# A nanobody on the sheet face of an anti-anti-sigma factor

The nanobody covers a largely β-stranded surface of an anti-anti-sigma factor from Cryptosporangium. Valine, leucine and tryptophan side chains form a hydrophobic patch there, bordered by a polar turn, arginines and the end of the chain. All structures and binding changes described here come from computation, and none has been measured.

Target sequence: MDDVSAAAVTGPVQWVRSDQLLLVWVRGAVDPAQADLLEQVVEVAAPDDRIVLDLTAVTFFGSAGLKFLATLGRRVDRPVVISGLPDFVRTVLVRTGMHALVSLPTR

Starting nanobody: EVQLVESGGGLVQPGGSLRLSCAASGGTSDIDIRGWFRQAPGKEREFVAAIDADDGSTAYADSVKGRFTISADNSKNTAYLQMNSLKPEDTAVYYCAKVYTGGKWDWGQGTLVTVSS

Modelled complex:
């Protein structure tokens, strides 16, 4: 596996949405510098969306990331599906109880 | 373990059509999202289309919207990409992909689509 950030991702936060399917790719540090981009994802999400969130290329995941997931999880009826999850992010999500609000991949 | 096999690639003239298929085997999951990505020579792999196999919801890259249609046949565990009005810039290796509970995007080996006169 060469680059875990996937070749199709060109910015730190990218998303595609139509119908009830929202796909999101995040790379790099998830910190307050990304707050505007993360807020855009929350704003486009609709309650009946299926959201797939790929965090494979995330290198830092702090309180901004937790706020993002909590806000996104409250916005949608179905759990957010995490389709790529670095081990350190999984640890943060489990310790904070966020795993109850999202659908995590099996280890 | 999920196995993905693409088929349907080939050479087609501009304005033509192709239908790609992606048969999946193995794995069971409550979550079944199928997708297509593509990679042109010297470029990064890019998203093309995705479908939630449960409710039929779709998403498309702007560059293919209106020309490509993704669909799924759950009885055959197969996703399809109908590509119409093909252009030379659609030339790429097309990869099918699947997200399921317990994994990241799984990828097929790719099928080459060449659009040339």

Residues are numbered sequentially along each chain, without an antibody numbering scheme. From the binder's framework, F37 rests on target W25, and F47 on target V16, L23 and W25. In CDR1, I31 and I33 meet target V81 and V52 respectively. In CDR2, D52 and D55 form salt bridges with target R50 and R78, while S57 and T58 engage the target turn from S18 to Q20. In CDR3, V99 lies against target S83 and the G102 backbone hydrogen-bonds to target T106.

Each variant is made from, and compared with, the reference: the best design so far.

## CDR3 and the target's C-terminal segment

The first variant changes T to Y at position 101 and G to R at position 102. It ranks lower and is set aside. In the reference, T101 grazes target S103 and G102 bonds to target T106. The variant cannot be placed reliably on the target, so its contacts offer no explanation.

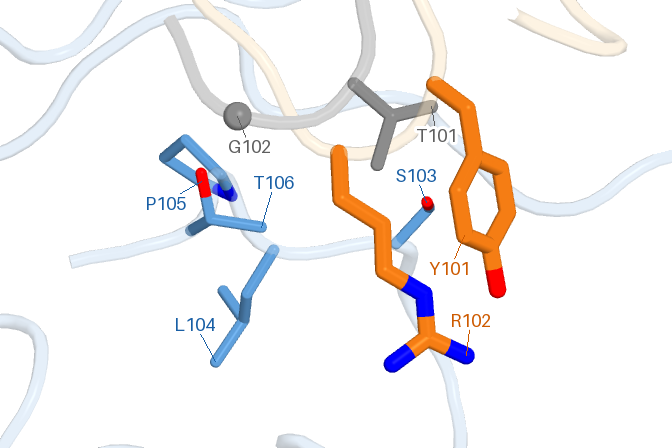
T to Y at position 101 and G to R at position 102, with old side chains gray, new ones orange and target S103 to T106 blue. Each close-up shows one of several predicted models, with close polar atoms joined by dashes; some don't hold up in repeat predictions, and the text doesn't count them.

Pairing Y to E at position 100 with G to R at position 102 is predicted to strengthen binding, and this variant becomes the reference. Y100 has no steady partner, and E100 only brushes target V81. The R102 backbone bonds to target S103 as well as T106, and binder W105 gains packing against target V52 and S83. CDR3 seems better seated, though neither substitution can be credited alone.

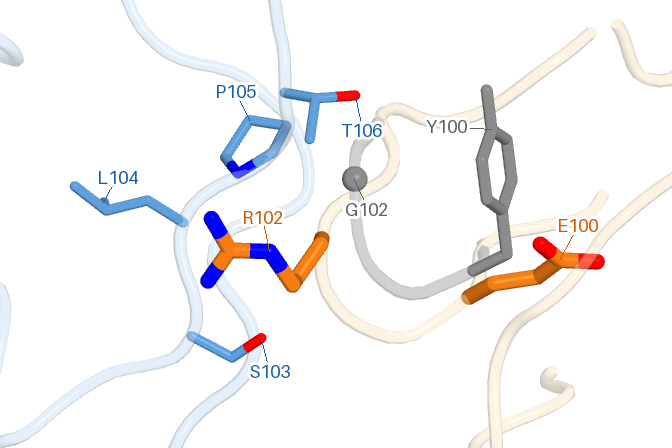
Y to E at position 100 and G to R at position 102, with target S103 to T106.

## CDR2, CDR1 and the polar rim

With S to T at position 57 and T to S at position 101, the design ranks far lower. Binder S57 lies against target Q20 in the reference, whereas T101 hardly reaches target S103. Although the substitutions merely add one methyl group and remove another, no dependable binding arrangement emerges.

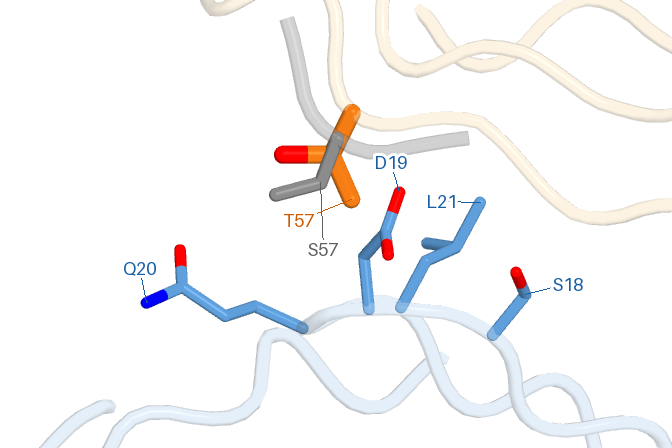
S to T at position 57, beside target S18 to L21.

Changing I to T at position 31 and A to Q at position 50 is predicted to weaken binding greatly. The reference sets I31 against target R50, and A50 just within reach of target L21 and L23. The variant's placement is uncertain, but threonine offers less nonpolar surface, and a long polar glutamine may fit poorly beside leucines.

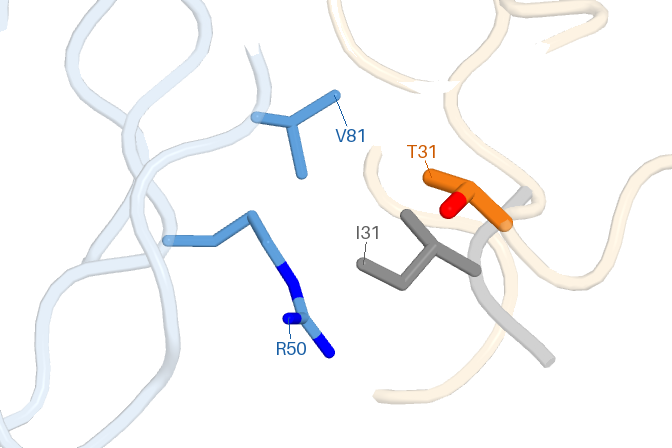
I to T at position 31, with target R50 and V81.

A variant with S to I at position 57 and T to M at position 58 also ranks far lower. In the reference, S57 contacts target Q20, and T58 bonds to target D19 through both backbone and side chain. The variant has no trustworthy pose, perhaps because hydrophobic groups replace both hydroxyls at a polar turn.

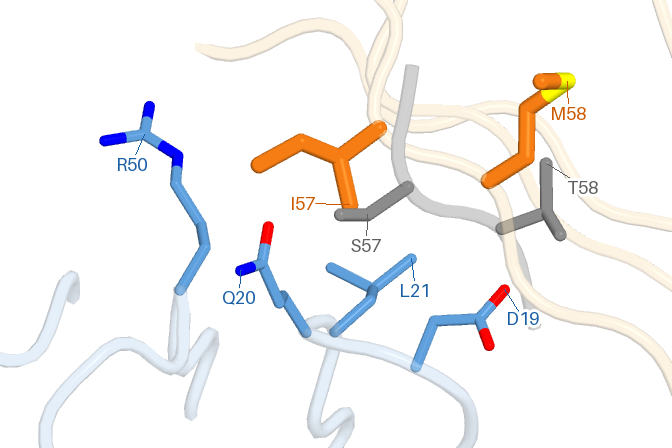
S to I at position 57 and T to M at position 58, near target D19, Q20, L21 and R50.

## The loops around the hydrophobic patch

Substituting D to Y at position 30 and T to Y at position 101 is predicted to strengthen binding greatly, and both are carried forward. In CDR1, D30 has no steady contact, while Y30 grazes target P79. Y101 turns a glancing contact with target S103 into packing, plausibly through its broad ring. Binder A50 and W105 also settle against target L23. Y101 and R102, which rank lower together in the first variant, now coexist, so their effect appears to depend on the surrounding sequence.

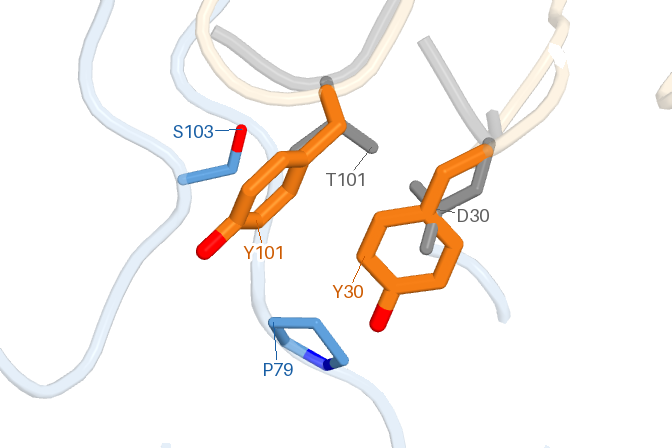
D to Y at position 30 and T to Y at position 101, with target P79 and S103.

The next variant, T to W at position 58 with R to L at position 102, is predicted to bind far more weakly. W58 lies against target S18 and D19 but lacks threonine's hydrogen bonds to D19. L102 meets target I82, V102 and S103 but gives up the backbone bonds to S103 and T106, and binder K104 leaves target P105. The new packing apparently cannot repay the lost polar contacts.

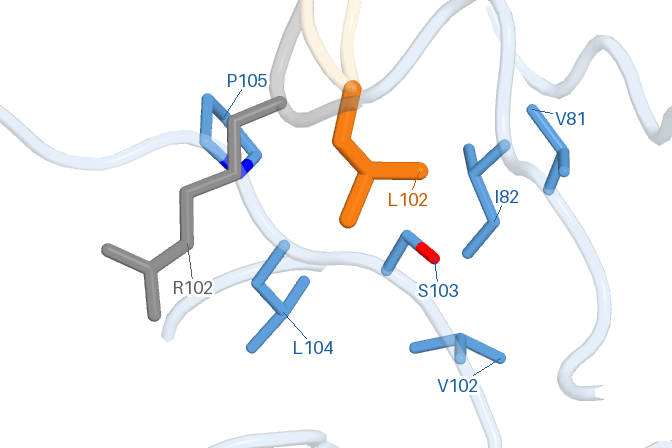
R to L at position 102, among target V81, I82 and V102 to P105.

Combining S to W at position 57 with E to K at position 100 ranks far lower. By this stage S57 hydrogen-bonds to the backbone of target Q20, while E100 skims target S103. No reliable pose results. An indole is unlikely to reproduce serine's short bond, and the part played by the charge reversal is unknown.

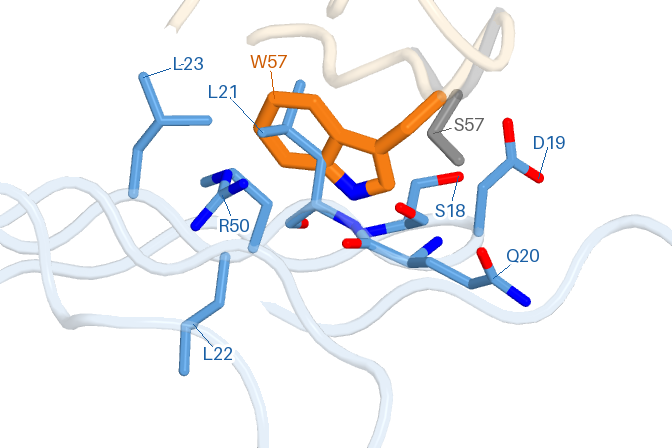
S to W at position 57, with target S18 to L23 and R50.

With D to L at position 55 and G to K at position 103, predicted binding is essentially unchanged, and the reference stays. L55 replaces a salt bridge to target R78 with packing on the same arginine. Binder D52, paired with R78 in this reference, switches to target R50, and the T58 backbone gains a bond to target S18, which may compensate. Like glycine, K103 only grazes target I82, S83 and P105.

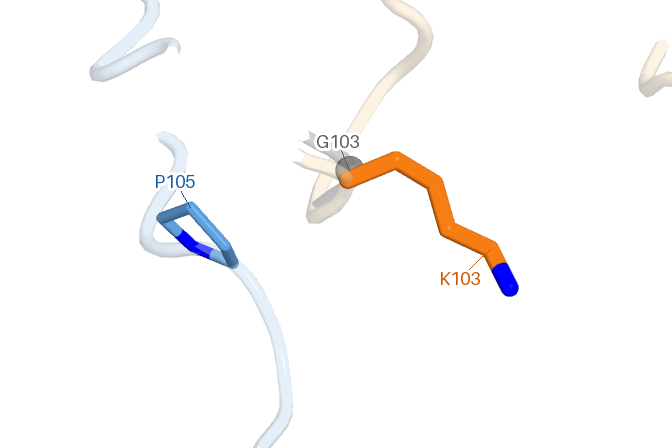
G to K at position 103, beside target P105.

Shortening I to V at position 31 and R to S at position 102 is predicted to weaken binding sharply. V31 keeps target R50 but loses V81. S102 retains backbone bonding to target T106 but loses it to target S103. Binder I33, A50 and K104 also lose their packing on target V52, L23 and P105 respectively, suggesting a general loosening.

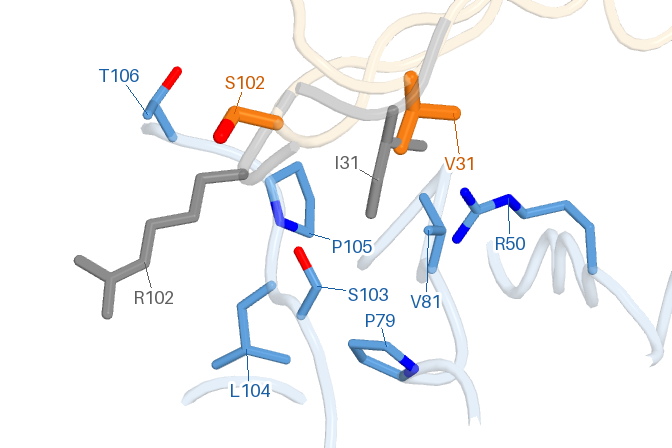
I to V at position 31 and R to S at position 102, with target R50, V81 and S103 to T106.

A variant carrying A to V at position 53 and G to S at position 103 ranks higher and becomes the reference. Neither residue at CDR2 position 53 has a steady target contact, and the new serine brushes target I82, S83 and P105 as glycine does. The binder's T58 backbone gains a bond to target S18. Contacts at the substituted sites do not explain the gain, which might reflect loop shape.

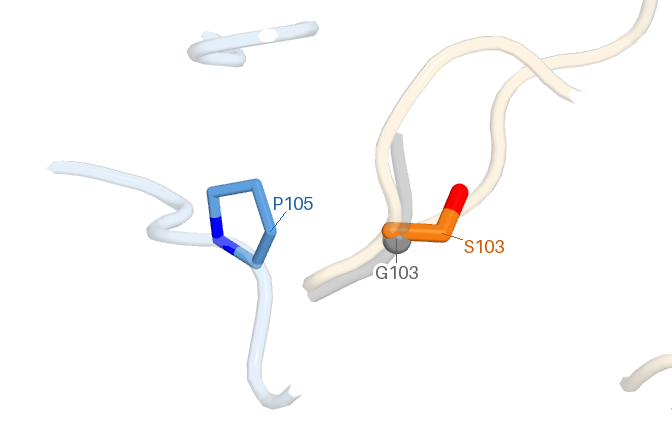
G to S at position 103, beside target P105.

## The polar turn and the neighbouring strands

Changing S to A at position 57 and E to L at position 100 gives a design predicted to bind far more weakly. The reference S57 nestles against target D19 and Q20 and bonds to the Q20 backbone, while E100 only skirts target V81 and S103. The variant's pose is unresolved. Alanine adds no bulk, so the missing hydroxyl is a plausible cause, though L100 may contribute.

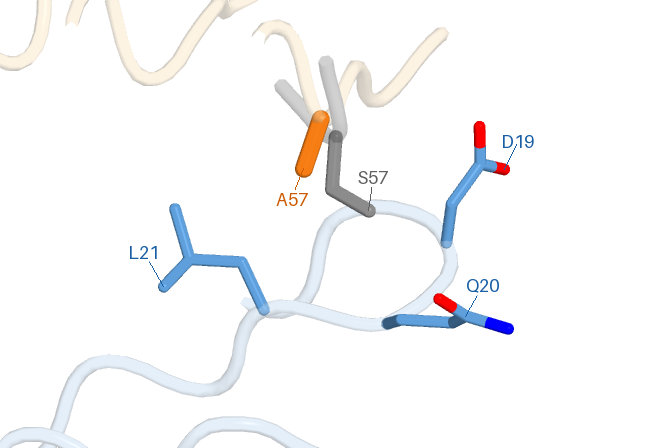
S to A at position 57, with target D19, Q20 and L21.

The pairing of I to Q at position 33 with T to E at position 58 ranks far lower. In the reference, I33 rests on target R50 and V52, and T58 bonds to target S18 and D19. No convincing placement is found. Glutamine would bring an amide to a nonpolar contact, and glutamate could repel D19.

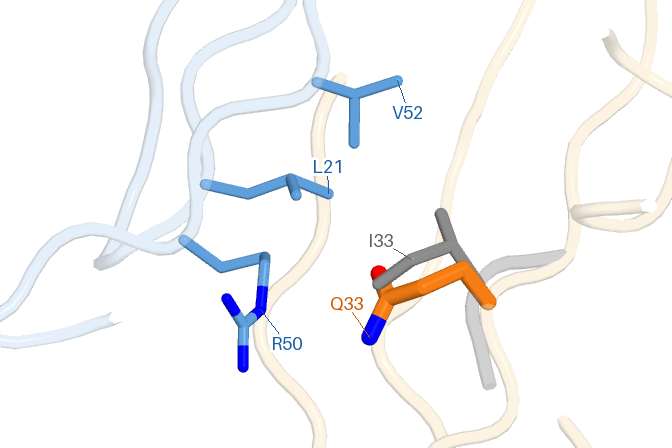
I to Q at position 33, with target L21, R50 and V52.

Enlarging A to T at position 59 and V to I at position 99 is predicted to weaken binding greatly. A59 lightly touches target V16, S18, L21 and L23, whereas T59 presses on S18. Residue 99 moves from target S83 to V52. The whole binder shifts, and its I33 and W105 lose their hold on V52, suggesting little spare room over the sheet.

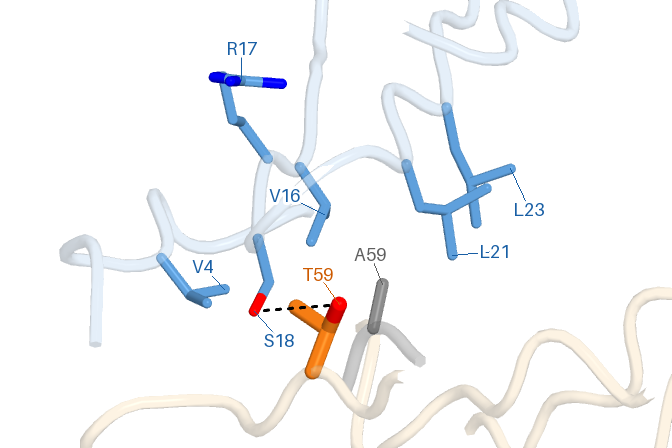
A to T at position 59, among target V16, S18, L21 and L23.

With S to R at position 57 and S to N at position 103, the design ranks far lower. The reference serine at 103 makes only marginal contact with target I82, S83 and P105, while S57 is bonded to the turn. The long arginine is thus the likelier cause, but there is no secure pose to confirm it.

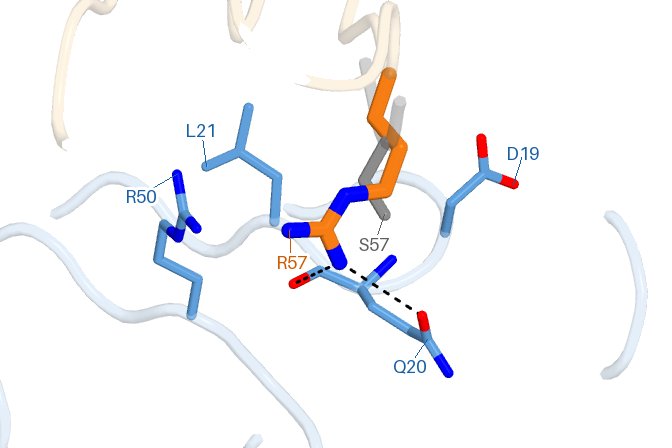
S to R at position 57, near target D19, Q20, L21 and R50.

The variant with A to V at position 50 and D to G at position 55 is predicted to bind more weakly. V50 extends alanine's packing on target L23 to L21, and binder D52 gains contact with target R50. G55, however, loses the salt bridge to target R78 and, unlike the earlier leucine, offers nothing in exchange. That loss may outweigh the added packing.

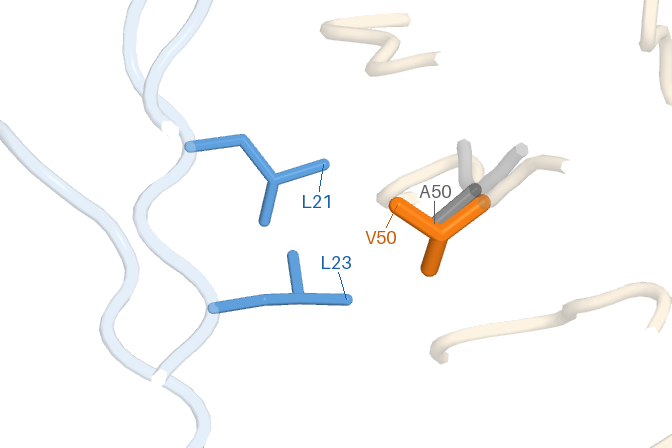
A to V at position 50, with target L21 and L23.

Introducing S to R at position 57 and E to R at position 100 ranks far lower. The serine that bonds to target Q20 is gone, as is the glutamate that skims target V81 and S103, and the variant finds no settled placement. Added positive charge may also be unwelcome on a surface bearing R50 and R78.

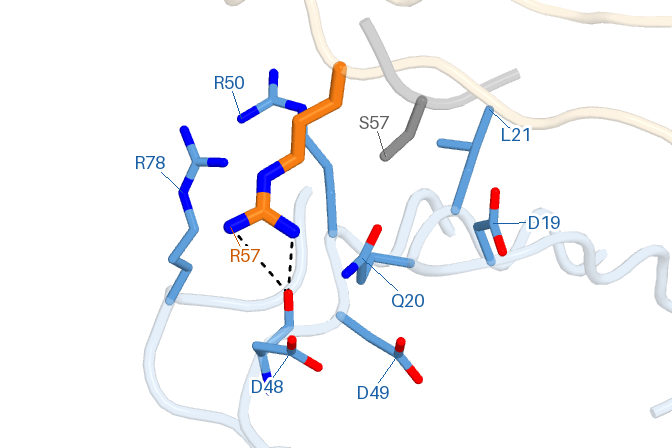
S to R at position 57, with target D19, Q20, D48, D49, R50 and R78.

Substituting S to I at position 57 and W to G at position 105 is predicted to weaken binding severely. In the reference, CDR3 residue W105 spans target L23, V52 and S83 and bonds to S83 through both backbone and side chain. Glycine removes that ring, while isoleucine cannot supply serine's bond to target Q20. No credible pose remains, and the two losses cannot be separated.

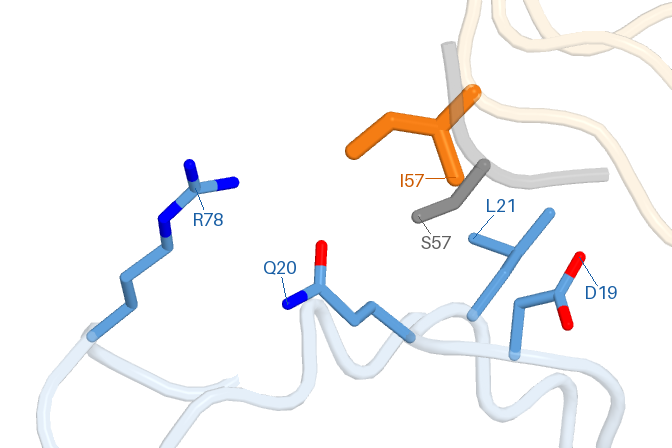
S to I at position 57, near target D19, Q20, L21 and R78.

## The interface as a whole

The best design is the reference that acquires V53 and S103, on top of Y30, E100, Y101 and R102. It ranks far higher than the starting nanobody, and its interface is predicted with confidence.

Final nanobody: EVQLVESGGGLVQPGGSLRLSCAASGGTSYIDIRGWFRQAPGKEREFVAAIDVDDGSTAYADSVKGRFTISADNSKNTAYLQMNSLKPEDTAVYYCAKVEYRSKWDWGQGTLVTVSS

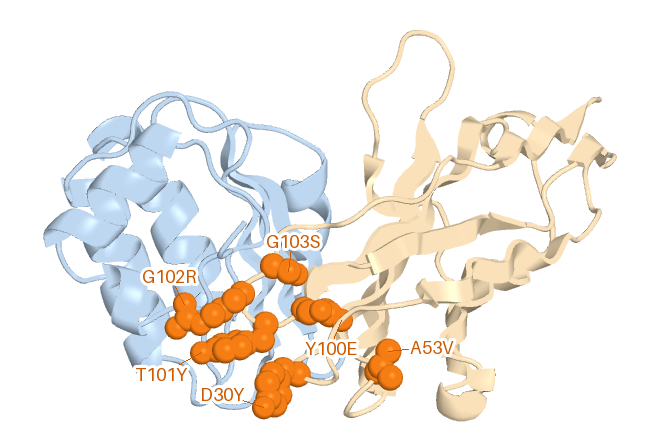
The final complex, with the target pale blue, the binder pale orange and side chains that differ from the start as orange spheres.

The predictions favor nonpolar cover for the target's sheet: binder F37 and F47 over target W25 and its neighbours, I31 and I33 over target R50, V52 and V81, and W105 across target L23, V52 and S83. Compact residues suit binder positions 50, 59 and 99, where every variant with a larger one ranks lower.

At the rim, they favor small hydroxyl side chains, S57 and T58, against target D19 and Q20. Every variant that replaces either ranks far lower, although each carries a second substitution. Target R78 appears to want a partner at binder position 55, whether aspartate or leucine. Along the target's C-terminal segment, the preferred arrangement has binder Y101 packing and R102 bonding through its backbone, in a design that also carries Y30 and E100, while binder position 103 is more permissive. The predictions argue against crowding the sheet, stripping its hydrophobic cover, or trading the rim's hydrogen bonds for nonpolar bulk.